A nanobody against a PemK/MazF family toxin

In the middle of the surface we'll be looking at sits a proline. It lies in an exposed loop of the target, a type II toxin-antitoxin system toxin of the PemK/MazF family from Burkholderiales, and it offers a partner both a nonpolar ring and a backbone carbonyl.

Here is the target: MRGDLVTIATQGDLGKPRPALVIQSDLFHEHPTLTVLPVTGTLVSAPLLRVTVHATPENGLQKTSQIMIDKAITVKQEKVGPAFGRLDANGLIEIERALAVFLGIAK

And here is the starting binder, a nanobody: EVQLVESGGGLVQPGGSLRLSCAASDYTSILYNMGWYRQAPGKGREFVAAISRNGFAFYADSVKGRFTISRDNSKNTVYLQMNSLRAEDTAVYYCAANIERDRGKTYWGQGTQVTVSS

Residues are numbered sequentially along each chain, without an antibody numbering scheme. Every structure was computed, and every change in binding reflects a model's judgment of the interface, with nothing measured.

That proline is the target's P82. At the start, the binder's A96 and N98 lay against it, and its Y37 hydrogen-bonded to the proline's backbone. Nearby, the binder's N33 bonded to the backbone of the target's Q77 and V80, and its F58 covered a patch formed by the target's T7, I8, A9, P17, K79 and V80. Each candidate was made from the best design so far and compared with it.

We began with Y32N in CDR1, and on a quick pass the edit seemed to hurt predicted binding badly. The tyrosine had only grazed the target's Q77, yet with asparagine there the model could no longer place the binder reliably. So light a contact hardly explains that; perhaps the ring supported the shape of its own loop. The starting design stayed.

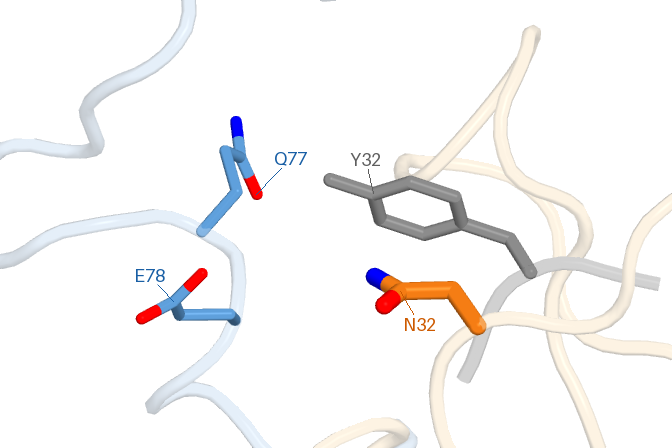
Y32N beside the target's Q77 and E78, with the old side chain in gray, the new one in orange and the target's residues in blue. These views use one predicted model apiece and draw its polar contacts as dashes; the discussion ignores those that don't recur across predictions.

The next candidate combined M34V in CDR1 with F56E in CDR2. Per the model, the pair probably impaired recognition of the target, and it was dropped. M34 had brushed the target's P82, and F56 had rested on A9 and K79; the variant had no dependable pose. Trading an aromatic ring for an acid near the target's E78 could be costly, but we can't separate the two edits.

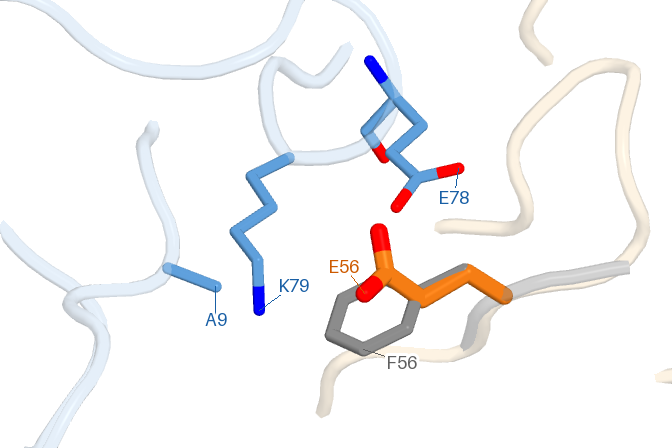
F56E near the target's A9, E78 and K79, with the variant laid onto the earlier design's pose.

Then came N33Y in CDR1, which on this prediction would make binding much weaker. Asparagine had bonded to the backbone of the target's Q77 and V80, whereas tyrosine left the binder's position uncertain. A broad, rigid ring may fit poorly against that stretch of backbone. Again the starting design stayed.

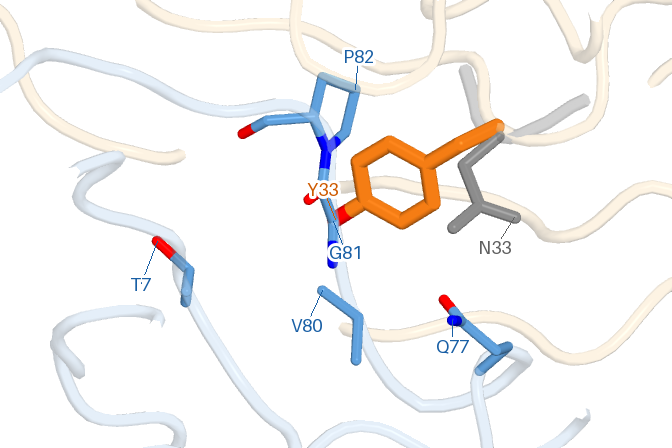
N33Y by the target's Q77, V80 and P82, with the variant laid onto the earlier design's pose.

When N33K was made at the same position, predicted binding went up sharply. Lysine kept the bonds to the backbone of the target's Q77 and V80, added a hydrogen bond to the Q77 side chain, and lay along V80 and P82. The binder's N54 also gained a hydrogen bond to the target's E78. Lysine is long but slim and flexible, so it could plausibly follow the loop's nonpolar surface and still bring its amino group to the oxygens. This became the best design so far.

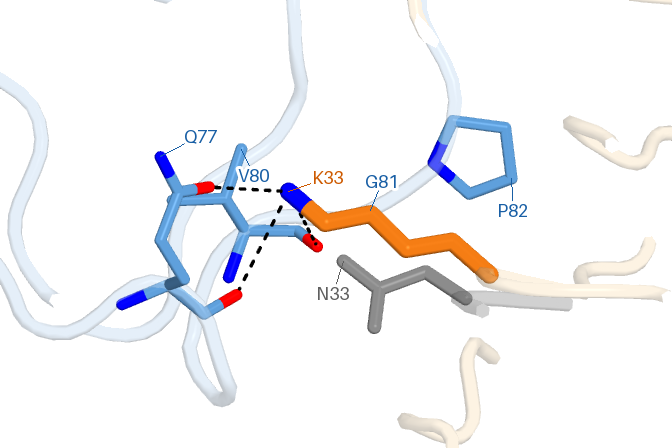
N33K with the target's Q77, V80, G81 and P82.

A quick pass on N54P, in CDR2, suggested that it hurt modelled binding. The hydrogen bond to the target's E78 gave way to a faint touch, although the binder's K33 gained contact with G81. Proline cannot donate a hydrogen bond, but it also restricts the backbone, and this candidate alone couldn't tell us which mattered. N54 stayed.

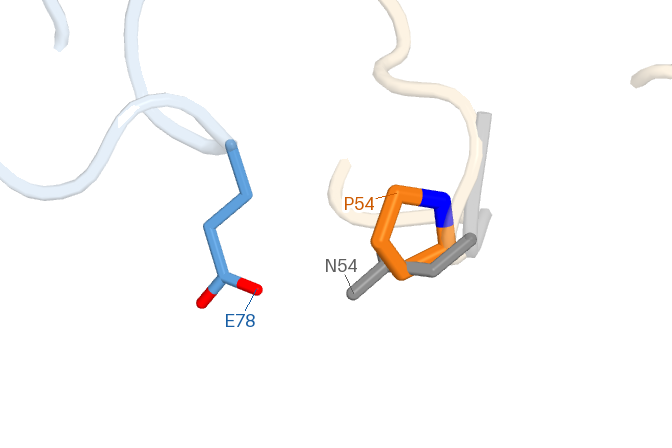
N54P next to the target's E78.

Per the model, A50Q together with S52R, both in CDR2, probably impaired recognition severely. A50 had just reached the target's G81 and P82, and S52 had sat against E78; afterward, no convincing complex emerged. An arginine near a glutamate sounds attractive, but both edits enlarged small residues, and either might have crowded the interface. Neither was kept.

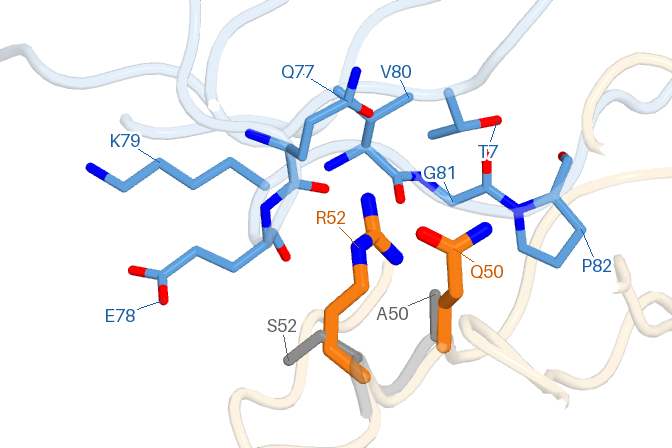
A50Q and S52R near the target's E78, G81 and P82, with the variant laid onto the earlier design's pose.

On the next prediction, S52T alone would make binding much weaker. Threonine kept the contact with the target's E78 and even added a hydrogen bond to its backbone, while the binder's F56 lost its own contact with E78. Those shifts don't readily explain so large a drop. My inference is that this spot had little room even for an extra methyl group. Serine stayed.

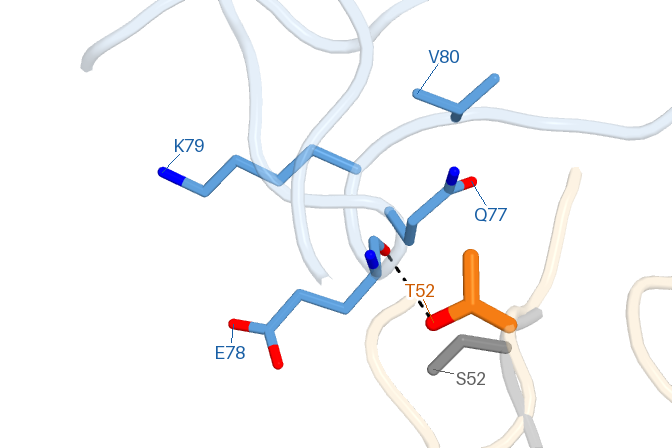
S52T against the target's Q77, E78, K79 and V80.

With D102N made in CDR3, predicted binding stayed about where it was. Neither the aspartate nor the asparagine held a lasting contact with the target, so removing the charge presumably changed little at the interface. The edit was not carried forward.

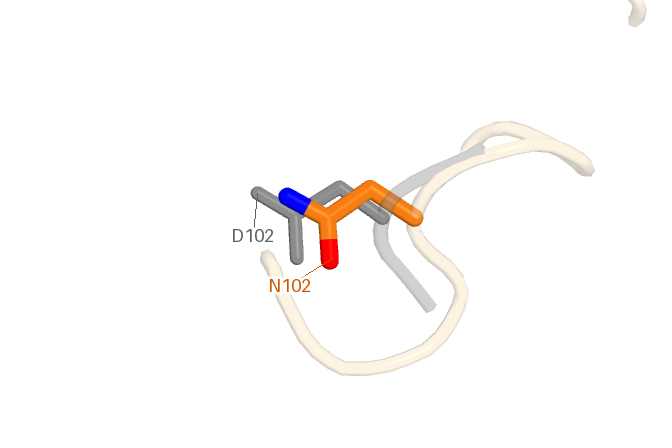
D102N, with no target residue close enough to be drawn.

Back in CDR1, a quick pass on M34A suggested that it helped predicted binding. Alanine, like methionine, only skimmed the target's P82, but the neighboring K33 of the binder gained contact with G81. A smaller residue may have let the loop settle differently, though that same contact had appeared with N54P and is no full explanation. The best design so far now carried N33K and M34A.

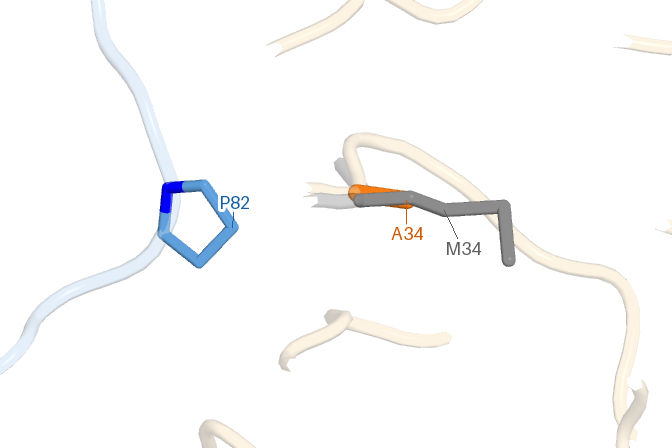
M34A near the target's P82.

The next candidate paired K33N with N54L, and per the model it probably impaired recognition a great deal. K33 had engaged the target's Q77, V80, G81 and P82, and N54 had bonded to E78; with both replaced, the model found no arrangement it trusted. Shortening the lysine and putting a nonpolar leucine beside an acid were both plausible causes. The pair was set aside.

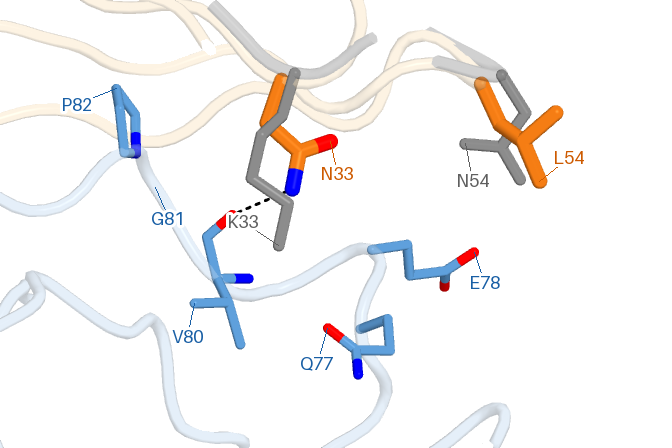
K33N and N54L with the target's Q77, E78, V80 and P82.

On its prediction, K105R in CDR3 would make binding essentially no different. The edit preserved the positive charge, and neither side chain engaged the target consistently, so there was probably little to gain or lose. Lysine stayed.

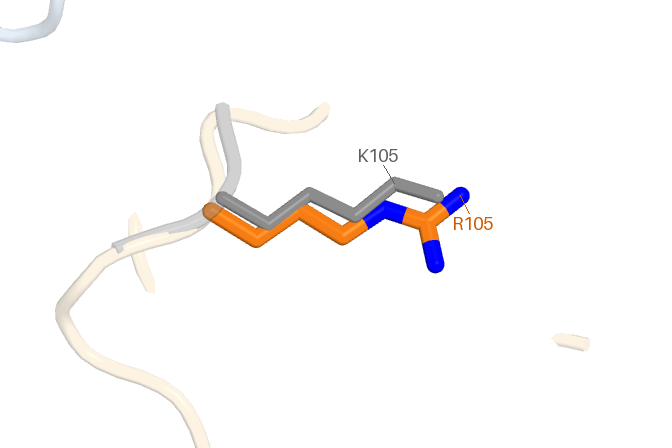
K105R, which has no target residue near enough to show.

When K33N was made together with N54R, predicted binding went down. Asparagine 33 still bonded to the backbone of the target's Q77 and V80, but it lacked the bond to the Q77 side chain and the nonpolar contact along V80, G81 and P82. Arginine 54 gave up the bond to E78 and found no stable partner. The candidate was dropped, with the blame undivided.

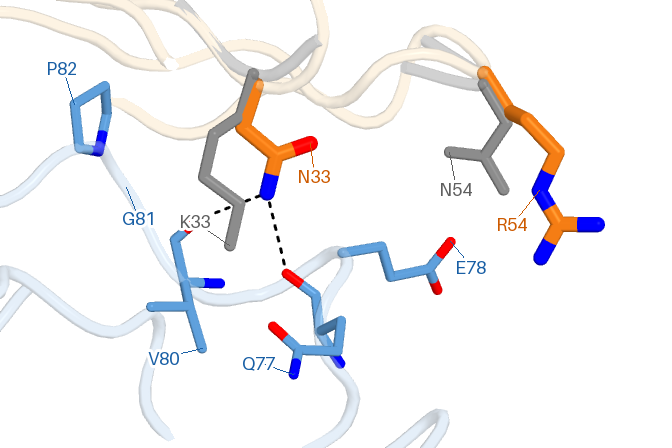
K33N and N54R beside the target's Q77, E78, V80 and P82.

A quick pass on N54R by itself looked about neutral for predicted binding. The hydrogen bond to the target's E78 vanished here too, and the arginine formed no persistent salt bridge in its place. So that bond seemed dispensable, which points to K33N in the preceding pair and suggests that proline's trouble at 54 had been its backbone constraint. N54 was retained.

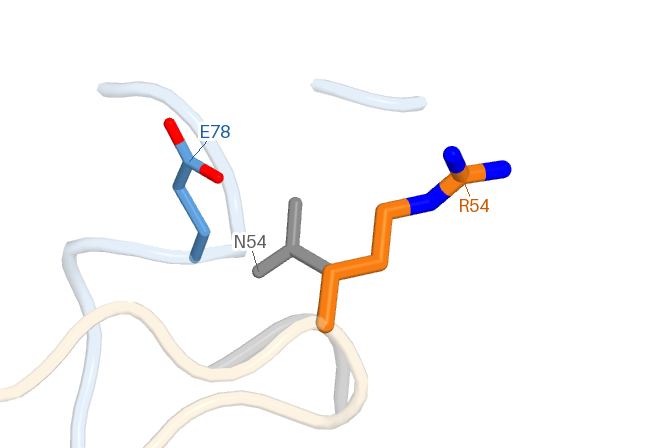
N54R and the target's E78.

Per the model, N54T with F58R, both in CDR2, probably impaired recognition heavily. Threonine preserved the bond to the target's E78. Arginine 58, however, kept only A9 from the broad patch the phenylalanine had covered, and bonded to the E78 backbone. The binder's K33 also lost its bonds to Q77, while its T106 gained contact with P82. Losing the aromatic ring over a largely nonpolar surface is the likelier cause, though F58R was never tried alone. Neither edit was kept.

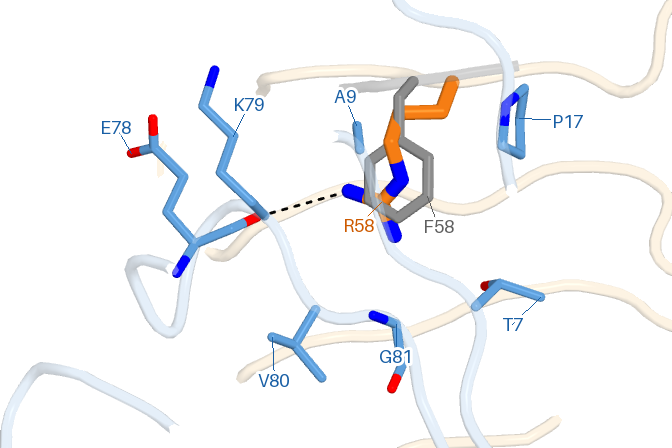
F58R over the target's T7, A9, P17, E78, K79 and V80.

Next was K33N alone, which on this prediction would make binding much weaker. The backbone bonds to the target's Q77 and V80 survived, but the bond to the Q77 side chain and the contact along V80, G81 and P82 disappeared. New contacts from the binder's F56 to the target's A9 and D13 did not make up for it. This isolated the value of lysine's reach, although the contacts don't explain why the drop had been milder alongside N54R. K33 stayed.

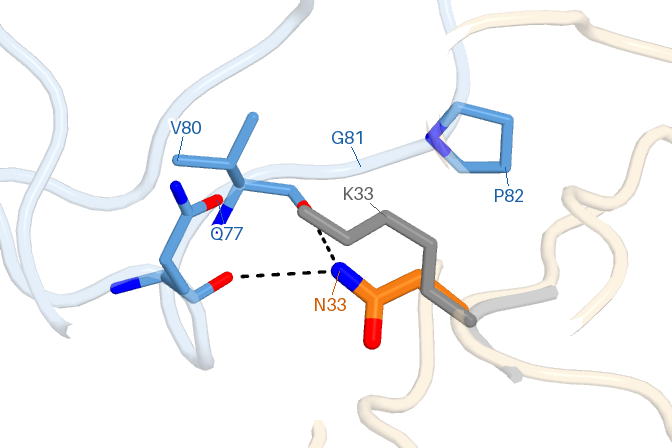
K33N with the target's Q77, V80, G81 and P82.

When G35R was made in CDR1, predicted binding fell steeply. The glycine had been in marginal contact with the target's P82, and with arginine the binder had no well-defined placement. The absence of a side chain probably left space for the proline, space that arginine would crowd. Glycine stayed.

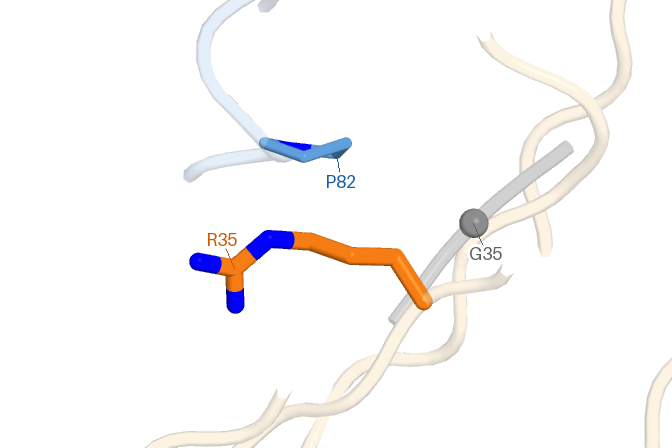
G35R beside the target's P82.

Another candidate combined N98Y and G104L in CDR3, and on a quick pass it seemed to help predicted binding. N98 by then only grazed the target's P82, whereas tyrosine lay against it and hydrogen-bonded to the backbone of A83. G104 had been faintly in touch with the target's M1 and D4, whereas leucine settled against M1, D26 and H29. Both plausibly buried more surface, and neither can take the credit alone. Both were carried forward.

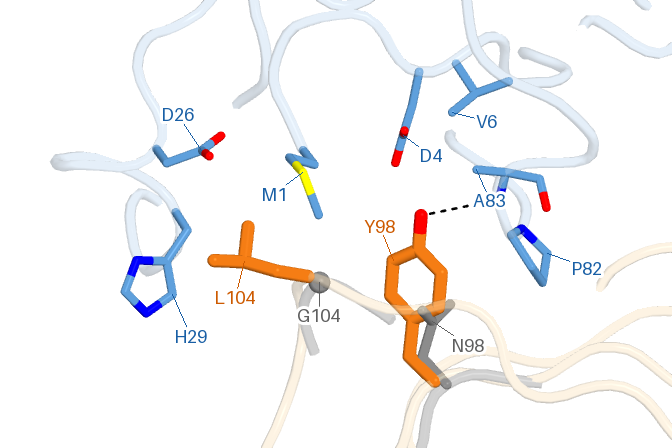
N98Y and G104L with the target's M1, D26, H29, P82 and A83.

That was the best design overall. It carried N33K, M34A, N98Y and G104L, and it was predicted to bind far better than the start, with a confidently modelled interface.

Here is its sequence: EVQLVESGGGLVQPGGSLRLSCAASDYTSILYKAGWYRQAPGKGREFVAAISRNGFAFYADSVKGRFTISRDNSKNTVYLQMNSLRAEDTAVYYCAAYIERDRLKTYWGQGTQVTVSS

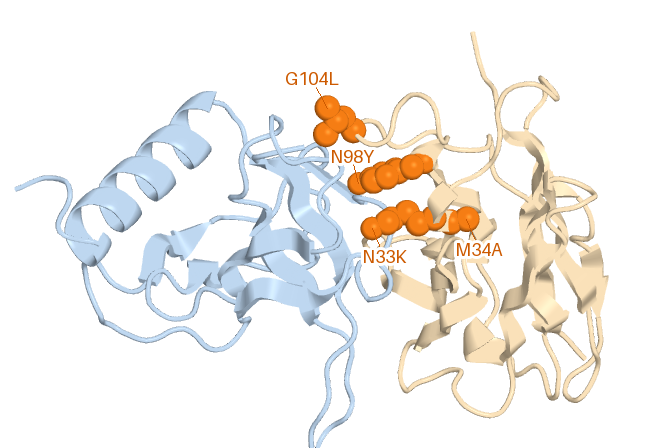
The whole final complex, with the target in pale blue, the binder in pale orange and the side chains that differ from the start as orange spheres.

So what does this target want? The predictions favor a binder that closely follows the target's loop from Q77 to A83. The clearest preference is for lysine at binder position 33, slim and long enough to lie against P82 while bonding to Q77 and V80. They favor small residues nearby, with alanine at 34, glycine at 35 and serine at 52, and, as a pair, tyrosine at 98 and leucine at 104 to extend the contact.

They also favor keeping Y32 and, on the weaker evidence of paired edits, A50 and the aromatic rings at 56 and 58, the latter spread over the target's T7 to A9, P17, K79 and V80. The binder's Y37, F47, T106 and W108 held contacts at both start and finish but were never varied. Swaps at 102 and 105 made little predicted difference, and 54 accepted arginine. What the predictions disfavor is tyrosine or asparagine at 33, proline at 54, and added bulk at 35 or 52, even when it brings a new hydrogen bond.